Side-chain changes in a minibinder against an N-acetyltransferase

The target is an N-acetyltransferase, or possibly one domain of it: MAARIAFDDHDAIAWAAARIGCRPESWQSPRAIALRRADNTLAAAVIFERFSECDCNIHVASDGSRHWMTRTFLVSVFAYPFIQLGLRRITGLVPASNFNALRLNQHLGFEIEGYCDHAMPEDDIVVMGMTRARCRFIHQKGERNGF

The starting binder is a minibinder of 83 residues: NAVTYDPKVIIEQFHQEMLEYVGDFARLRKIVEEMVAEIKRIAEEISGLPPTELAKAIFKLAIFAMLELDRLKREEEAEEAAQ

Modelled complex:
């Protein structure tokens, strides 16, 4: 059976925190969009937290596969902050040792904006950002390059 | 999962991920090889650091290389689109 997108999926928050290796209480006002299988198990969860007038943080957890990276799911994920909330950017905080996540985020359109020394007990944090104007998932084909 | 502190493993992971990132842009693939070679030279020069400090220095070098590669890849894509 096909996976489904679960909007405002509060029960996915604890699962995502465990997969990422953080405490869910460290997130400020978290909201989740999840990808659930037919048996209701989680394939992926995207956490948005620390909302401001222009920005929020984004965190991604998955079951280890890249099957969640469908256009339909990614459109839903980015439409929430950029269209529904009207934010101008989103921020990803990525461990410096996680080259796979950094490369993946660059492919999605995130840019490296900063480096935070000693931001984790045994690692550093790379600050990555995506602006609404540069997000390819919320525009129809061609709009970014000429409307 | 524990962060690896083996410099060779770190550099190999960076190498593979960046080759996948830059794809078949020949100029960028050559630059990746040059960056890996430079990171290896620096890792040798600082090999006396404690293992965690050495690993963090290498992560930082790789991240700054990724920043530069991202800029160059955007330029290559823009040039290709303009042709």
């Amino acid at each position: 059976m096909a996976a489904r997108i679960a909007f405002d999926d509060h029960d996915a928050i604890a699962w995502a925190a465990a997969r990422i290796g953080c405490r869910p209480e460290s997130w400020q006002s978290p909201r989740a969009i999840a990808l659930r299988r037919a048996d209701n198990t989680l394939a992926a969860a995207v956490i948005f937290e620390r909302f401001s007038e222009c920005d929020c943080n984004i965190h991604v957890a998955s079951d280890g596969s890249r099957h969640w990276m469908t256009r339909t799911f990614l459109v839903s994920v980015f439409a929430y902050p950029f269209i529904q909330l009207g934010l101008r950017r989103i921020t990803g905080l990525v461990p410096a040792s996680n080259f796979n996540a950094l490369r993946l985020n660059q492919h999605l359109g995130f840019e490296i904006e900063g480096y935070c020394d000693h931001a984790m007990p045994e690692d550093d944090i790379v600050v990555m950002g995506m602006t609404r104007a540069r997000c390819r998932f919320i525009h129809q084909k061609g709009e970014r390059n000429g409307f | 999962n524990a962060v690896t502190y083996d410099p060779k493993v770190i550099i190999e992971q960076f190498h593979q991920e960046m080759l996948e990132y830059v794809g078949d842009f020949a100029r960028l693939r050559k630059i990746v090889e040059e960056m890996v070679a430079e990171i290896k030279r620096i890792a040798e020069e600082i090999s006396g650091l404690p293992p965690t400090e050495l690993a963090k220095a290498i992560f930082k070098l790789a991240i700054f290389a990724m920043l530069e590669l991202d800029r160059l890849k955007r330029e290559e894509e823009a040039e290709e689109a303009a042709q």

The site spans a helix, strands and loops of the target. The binder's first helix lies against target Phe99 and Arg103. Its third helix crosses a largely hydrophobic strand surface made of target Ile112, Tyr115 and Val126, running from the loop residues Asp117 and His118 at one end to Glu111 at the other. All structures and outcomes here are computed predictions, and none has been checked by experiment. Each candidate is made from, and compared with, the best design so far, called the parent sequence.

The first candidate has arginine in place of Lys56 and isoleucine in place of Leu67, and it outperforms the starting binder in silico by a wide margin. Both changes lie in the third helix. Lys56 offers a hydrogen bond to target His118; arginine keeps it, rests against His118 and Asp124, and adds salt bridges to Asp117 and Asp124. Position 67 touches target Ile112 with either side chain. Arginine's broad, positively charged guanidinium group plausibly suits this acidic loop, although the effects of the changes cannot be separated. Both are carried forward.

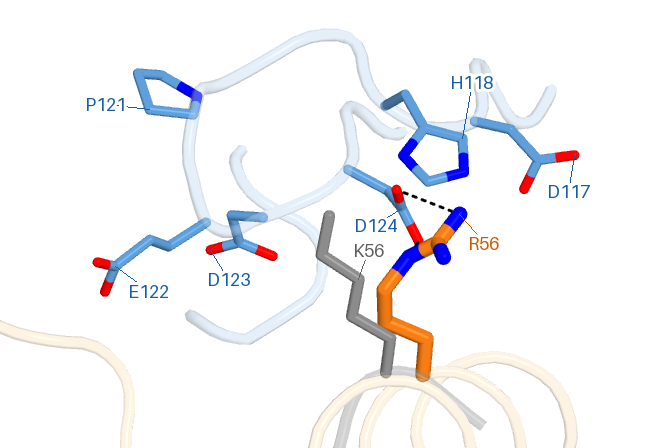
Arginine in place of Lys56 is shown near target Asp117, His118 and Asp124, with the old side chain gray, the new one orange and target residues blue. These views use one predicted model apiece and draw its polar contacts as dashes; the text goes by what most predictions agree on, which may be fewer bonds.

Tryptophan in place of Phe14, with leucine in place of Glu17, gives a large predicted loss. In the parent sequence, both of these first-helix residues lie against target Phe99, and Glu17 also makes a hydrogen bond to target Asn100 and a salt bridge to Arg103. Leucine can form neither bond, and tryptophan may crowd Phe99. This remains inference, because the candidate cannot be placed reliably on the target.

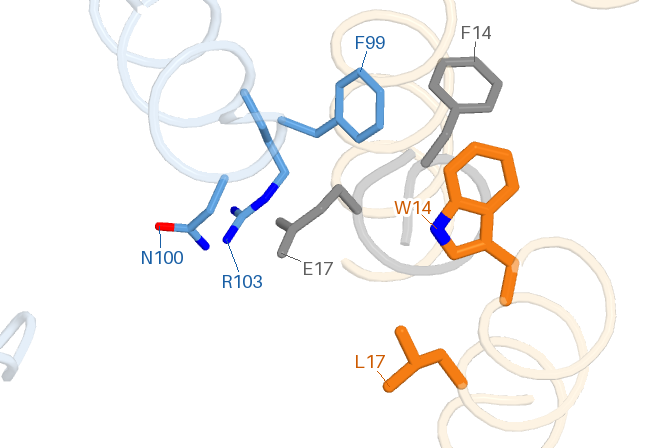
Tryptophan in place of Phe14 and leucine in place of Glu17 are overlaid on the parent's pose, beside target Phe99, Asn100 and Arg103.

With lysine in place of both Arg56 and Arg74, the next candidate is expected to be a weaker binder. Lys74 preserves the salt bridge to target Glu111. Lys56 still pairs with target Asp124 but loses Asp117 and His118, which suggests that arginine's reach and hydrogen-bonding geometry matter at this loop as well as its charge.

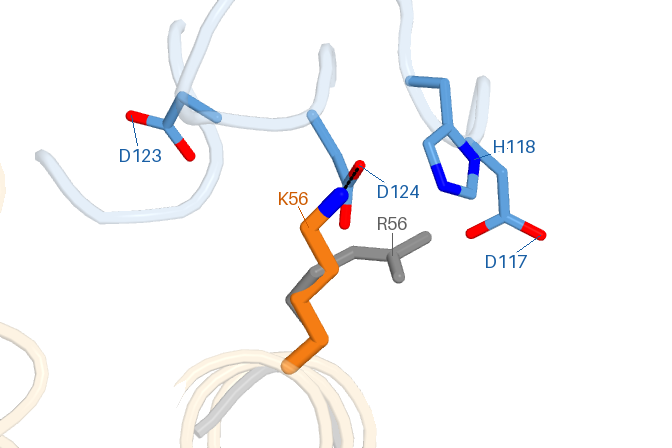
Lysine in place of Arg56 is shown with target Asp117, His118 and Asp124.

Histidine in place of Phe14, together with leucine in place of Glu17, underperforms badly in silico. No dependable bound structure emerges. Histidine would offer target Phe99 a smaller, more polar ring, while leucine again gives up the polar bonds to target Asn100 and Arg103. Either change could be responsible.

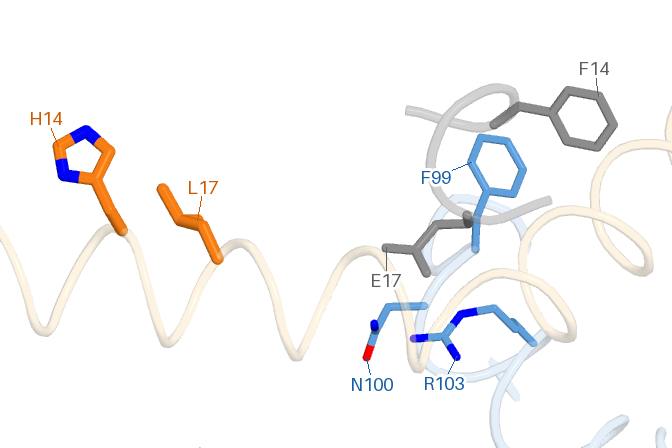
Histidine in place of Phe14 and leucine in place of Glu17 are superimposed on the parent's pose, near target Phe99, Asn100 and Arg103.

Phenylalanine in place of Glu17, on its own, is a predicted loss. The ring lies against target Phe99, Leu102, Arg103 and Gln106, but glutamate's hydrogen bond and salt bridge are gone. The binder also shifts: its Phe14 reaches target Leu102 and its Met66 reaches Ile112, while its Val3, Ile10 and Glu20 lose their packing against target Asp123, Phe99 and Arg103, respectively. The new hydrophobic contact apparently does not repay what is surrendered.

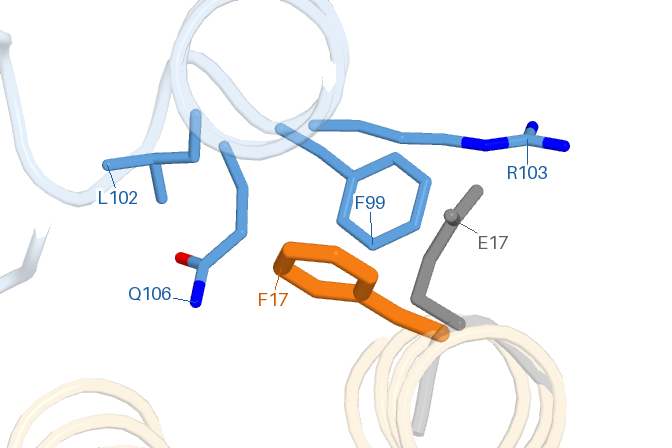
Phenylalanine in place of Glu17 is shown among target Phe99, Leu102, Arg103 and Gln106, with the old binder overlaid on the new pose.

A candidate with leucine in place of Val3 and isoleucine in place of Phe14 underperforms in silico. Val3, in the binder's opening loop, touches target Asp123, whereas leucine finds no lasting partner. Ile14 still meets target Phe99, but the packing around that ring is rearranged, with binder Ile10 and Gln13 losing contact and Phe59 and Ile63 gaining it. A branched side chain may be a poorer match for Phe99 than a phenyl ring, though the loop change could also contribute.

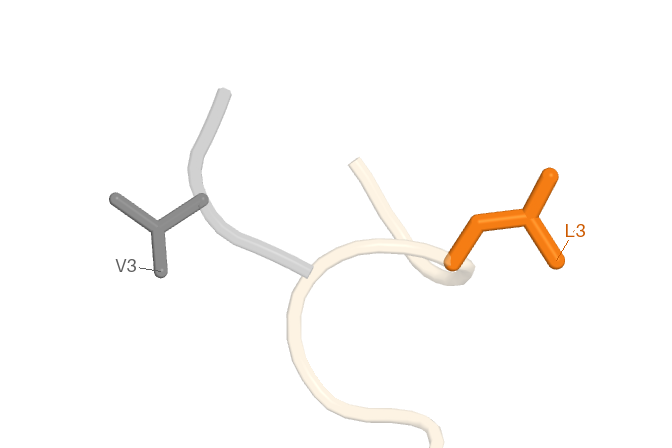
Leucine in place of Val3 is shown with the old binder overlaid on the new pose and no target residue near enough to draw.

Glutamate in place of Ile63 and histidine in place of Arg74 produce a large predicted loss, and the binding arrangement becomes uncertain. Ile63 normally sits on target Ile112, Tyr115 and Val126, where a carboxylate would probably have to shed water without finding a positive partner. Histidine, shorter than arginine and mostly neutral, is also unlikely to keep the salt bridge from position 74 to target Glu111.

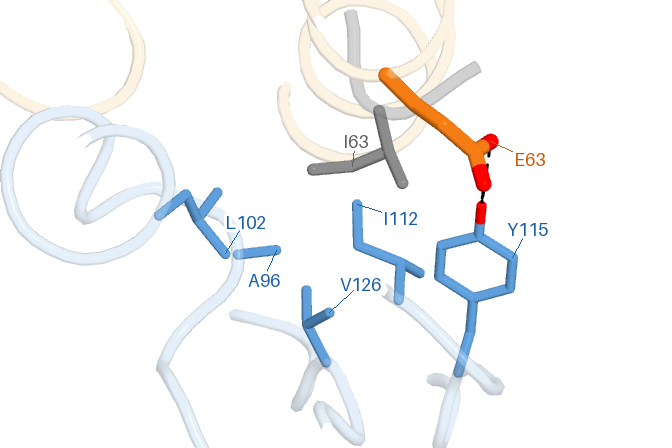
Glutamate in place of Ile63 is shown with target Ile112, Tyr115 and Val126.

Combining tryptophan in place of Ile10 with histidine in place of Arg56 is expected to make a much weaker binder. There is no trustworthy complex to inspect, so the parent's contacts are the only guide. Tryptophan adds considerable bulk where Ile10 touches target Phe99, and histidine is poorly equipped to replace arginine's salt bridges to target Asp117 and Asp124.

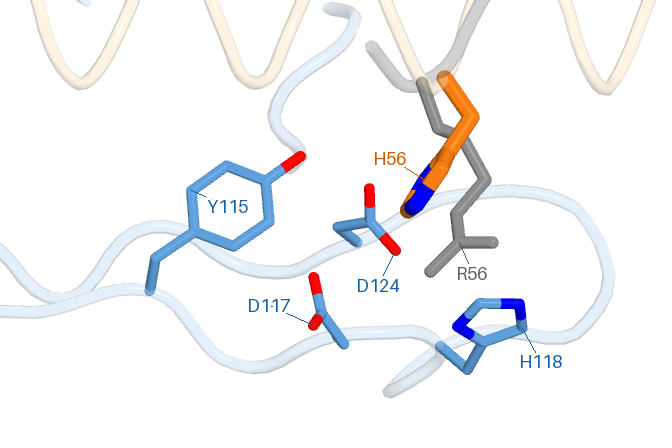
Histidine in place of Arg56 is shown near target Tyr115, Asp117, His118 and Asp124.

Leucine in place of Glu17, paired with histidine in place of Arg74, falls far below the parent sequence in silico and has no well-defined position on the target. The changes probably remove salt bridges from both helices, to target Arg103 and Glu111. Leu17 has now accompanied a large predicted loss with several different partners, which casts suspicion on it without isolating its effect.

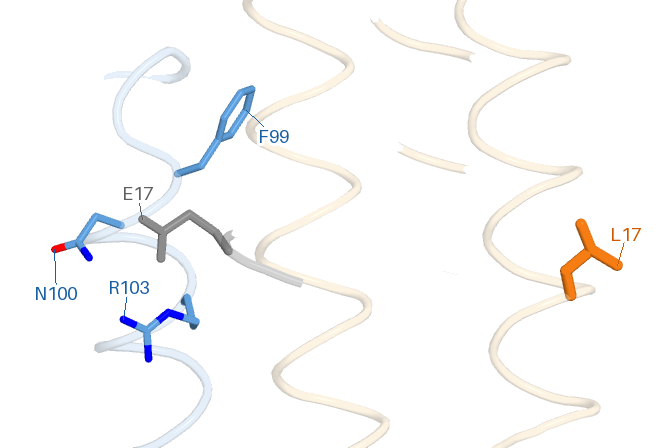
Leucine in place of Glu17 is overlaid on the parent's pose, next to target Phe99, Asn100 and Arg103.

Methionine in place of Glu17, with arginine in place of Phe59, gives a predicted gain. Met17 trades glutamate's polar bonds for packing against target Phe99, Leu102, Arg103 and Gln106, plus a backbone hydrogen bond with Gln106. Arg59 touches target Ala96 and Ser97, as phenylalanine does. The binder shifts, gaining and losing much the same contacts as with Phe17, and its Phe64 now meets target Tyr115. Since Phe17 and the Leu17 candidates fare poorly, hydrophobicity alone is an unlikely explanation. Methionine's flexible, unbranched chain may fit better, or Arg59 may supply the benefit. Both changes enter the parent sequence.

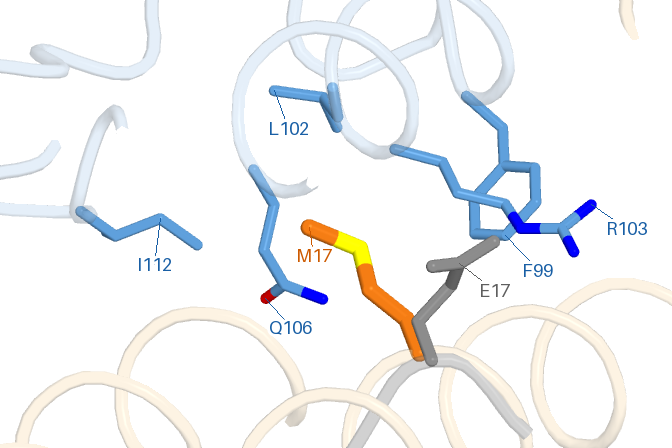
Methionine in place of Glu17 is shown among target Phe99, Leu102, Arg103 and Gln106, with the old binder superimposed on the new pose.

With tyrosine in place of Arg56 and lysine in place of Asp70, the design underperforms this new parent in silico. Lys70 replaces a negative charge near target Glu111 and forms a salt bridge to Glu113, which looks favorable. Tyr56, however, exchanges the bonds to target His118 and Asp124 for a hydrogen bond to the backbone of Glu122. The cost at the loop probably outweighs any benefit at position 70.

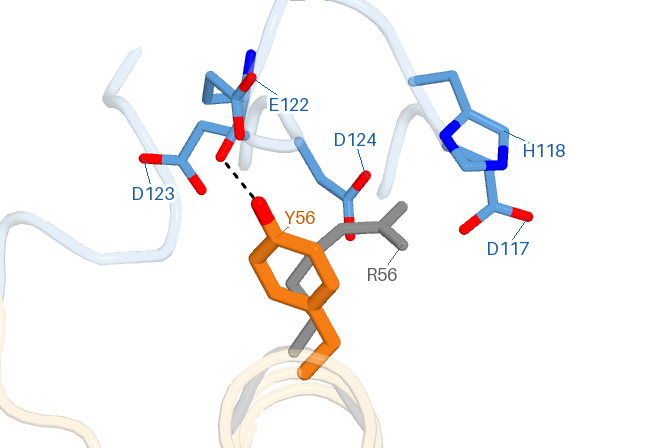
Tyrosine in place of Arg56 is shown with target Asp117, His118, Glu122 and Asp124.

Glutamate in place of Gln16 and tyrosine in place of Asp70 leave predicted binding essentially unchanged. Gln16 has no consistent partner, while Glu16 forms a salt bridge with target Arg103. Tyr70 removes the like charge near target Glu111, lies against Glu111 and Ile112, and hydrogen-bonds to Gln106. These contacts do not explain the lack of improvement, and neither change is kept.

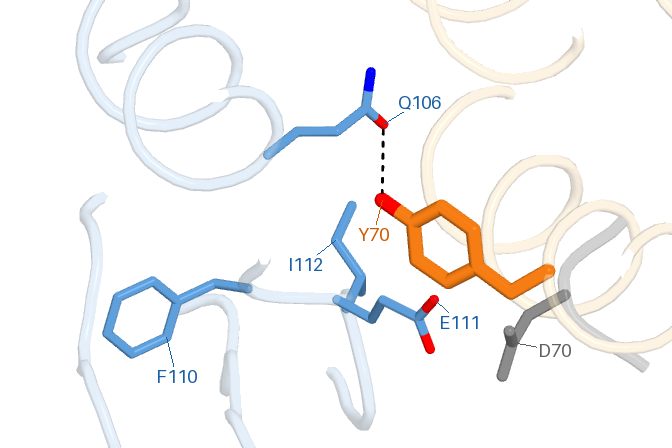
Tyrosine in place of Asp70 is shown beside target Gln106, Glu111 and Ile112.

Lysine in place of Phe14 is a large predicted loss by itself. Phe14 lies against target Phe99 and Leu102 in the parent sequence, and with lysine no reliable complex is predicted. A charged amine is presumably a poor partner for this nonpolar patch. Together with the tryptophan, histidine and isoleucine candidates, this suggests that both the shape and the hydrophobicity of phenylalanine matter.

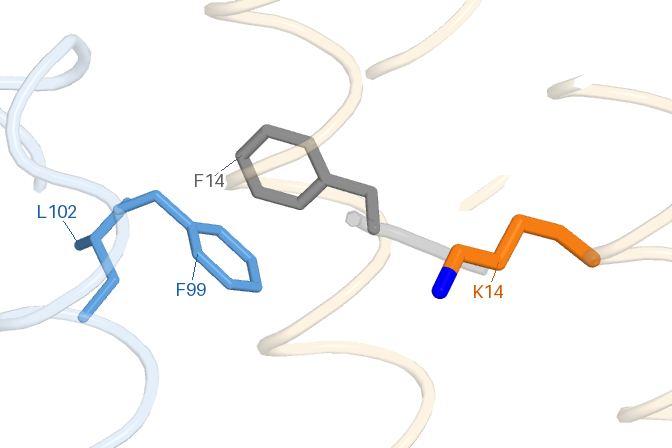
Lysine in place of Phe14 is overlaid on the parent's pose, beside target Phe99 and Leu102.

A candidate carrying histidine in place of Arg56 and isoleucine in place of Lys60 is expected to bind far more weakly, and its placement is unresolved. In the parent sequence, Arg56 pairs with target Asp124, while Lys60 pairs with Asp117 and rests on Tyr115. Removing both positive charges likely leaves the acidic loop without a complementary surface.

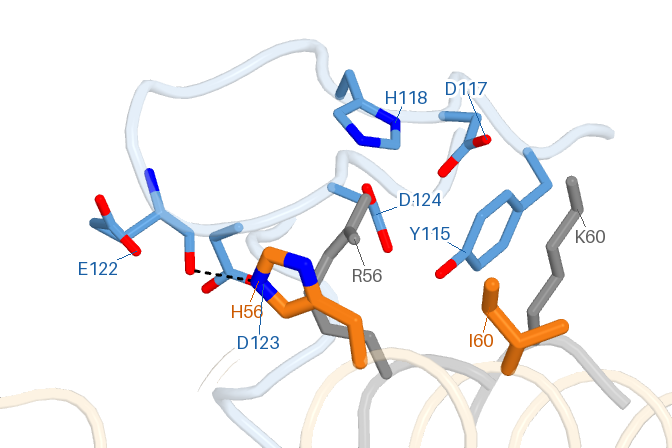
Histidine in place of Arg56 and isoleucine in place of Lys60 are shown with target Tyr115, Asp117, His118 and Asp124.

Arginine in place of Asp70 outperforms the parent sequence in silico. Aspartate holds a negative charge close to target Glu111, whereas arginine lies along Glu111 and Glu113 and forms salt bridges with them. Nearby, binder Tyr21 gains contact with target Glu111, and binder Ile67 with Glu113. Here a single change earns the credit, most likely by turning repulsion into attraction. Lysine's similar charge reversal may have been masked by Tyr56 earlier. Arg70 is carried forward.

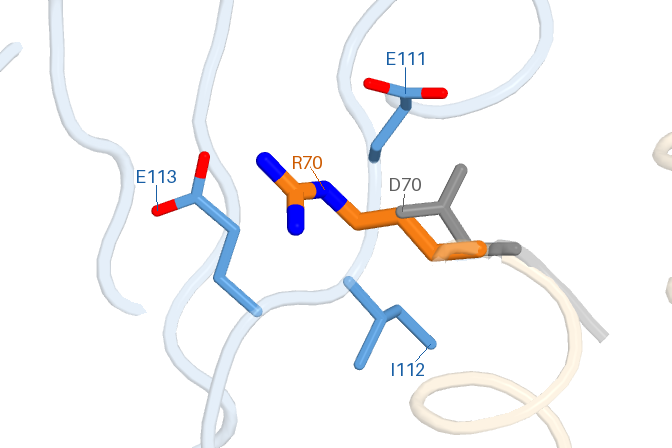
Arginine in place of Asp70 is shown with target Glu111, Ile112 and Glu113.

Arginine in place of Met66 brings a predicted loss. It retains methionine's contact with target Ile112 and adds a hydrogen bond to Gln106, but binder Arg70 loses its packing against target Glu113. Holding a charge beside hydrophobic Ile112 may cost more than the new bond returns. Met66 stays.

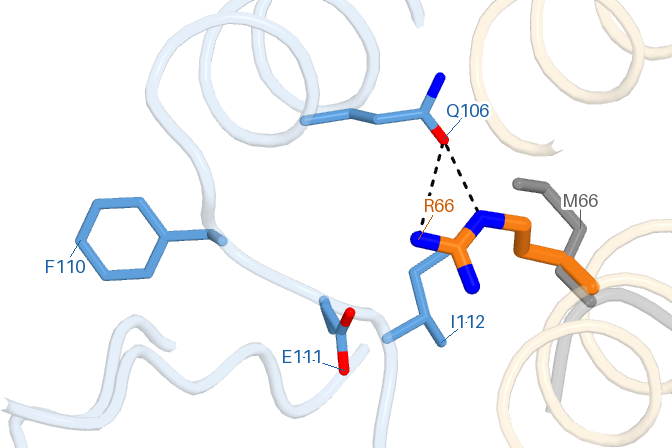
Arginine in place of Met66 is shown near target Gln106, Phe110, Glu111 and Ile112.

The best design overall therefore carries Met17, Arg56, Arg59, Ile67 and Arg70, and is expected to be a much stronger binder than the starting sequence: NAVTYDPKVIIEQFHQMMLEYVGDFARLRKIVEEMVAEIKRIAEEISGLPPTELARAIRKLAIFAMIELRRLKREEEAEEAAQ

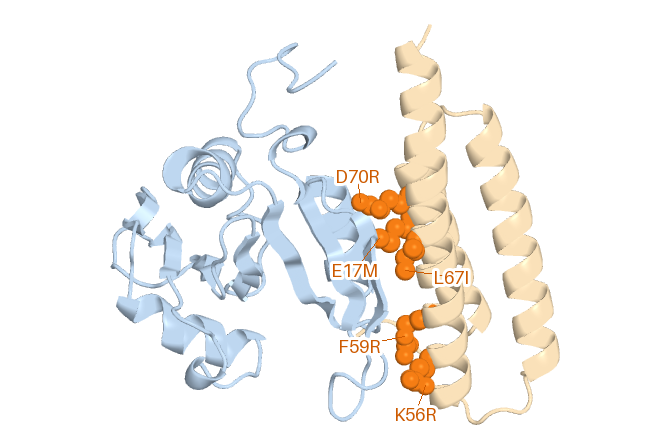
The whole final complex is shown with the target pale blue, the binder pale orange and the side chains that differ from the start as orange spheres.

Against this target, the predictions favor a hydrophobic center bordered by complementary charges. On the binder's first helix, that means phenylalanine at 14 and methionine at 17 against target Phe99 and Leu102, with the caveat that Met17 is supported only in combination with Arg59. On the third helix, Ile63, Phe64, Met66 and Ile67 provide nonpolar cover for target Ile112, Tyr115 and Val126. The acidic edges favor long, positive side chains: binder Arg56 and Lys60 for target Asp117 and Asp124, and binder Arg70 and Arg74 for the patch formed by target Glu111 and Glu113. Binder Glu20 and Glu77 in turn pair with target Arg103 and Arg134.

The predictions argue against lysine at 14, phenylalanine at 17, arginine at 66 and aspartate at 70. With less certainty, because the changes come in pairs, they also disfavor leucine at 17, an acid at 63, and giving up Arg56, Lys60 or Arg74. An added contact does not by itself bring a predicted gain, so each new side chain should be weighed against the interactions it displaces.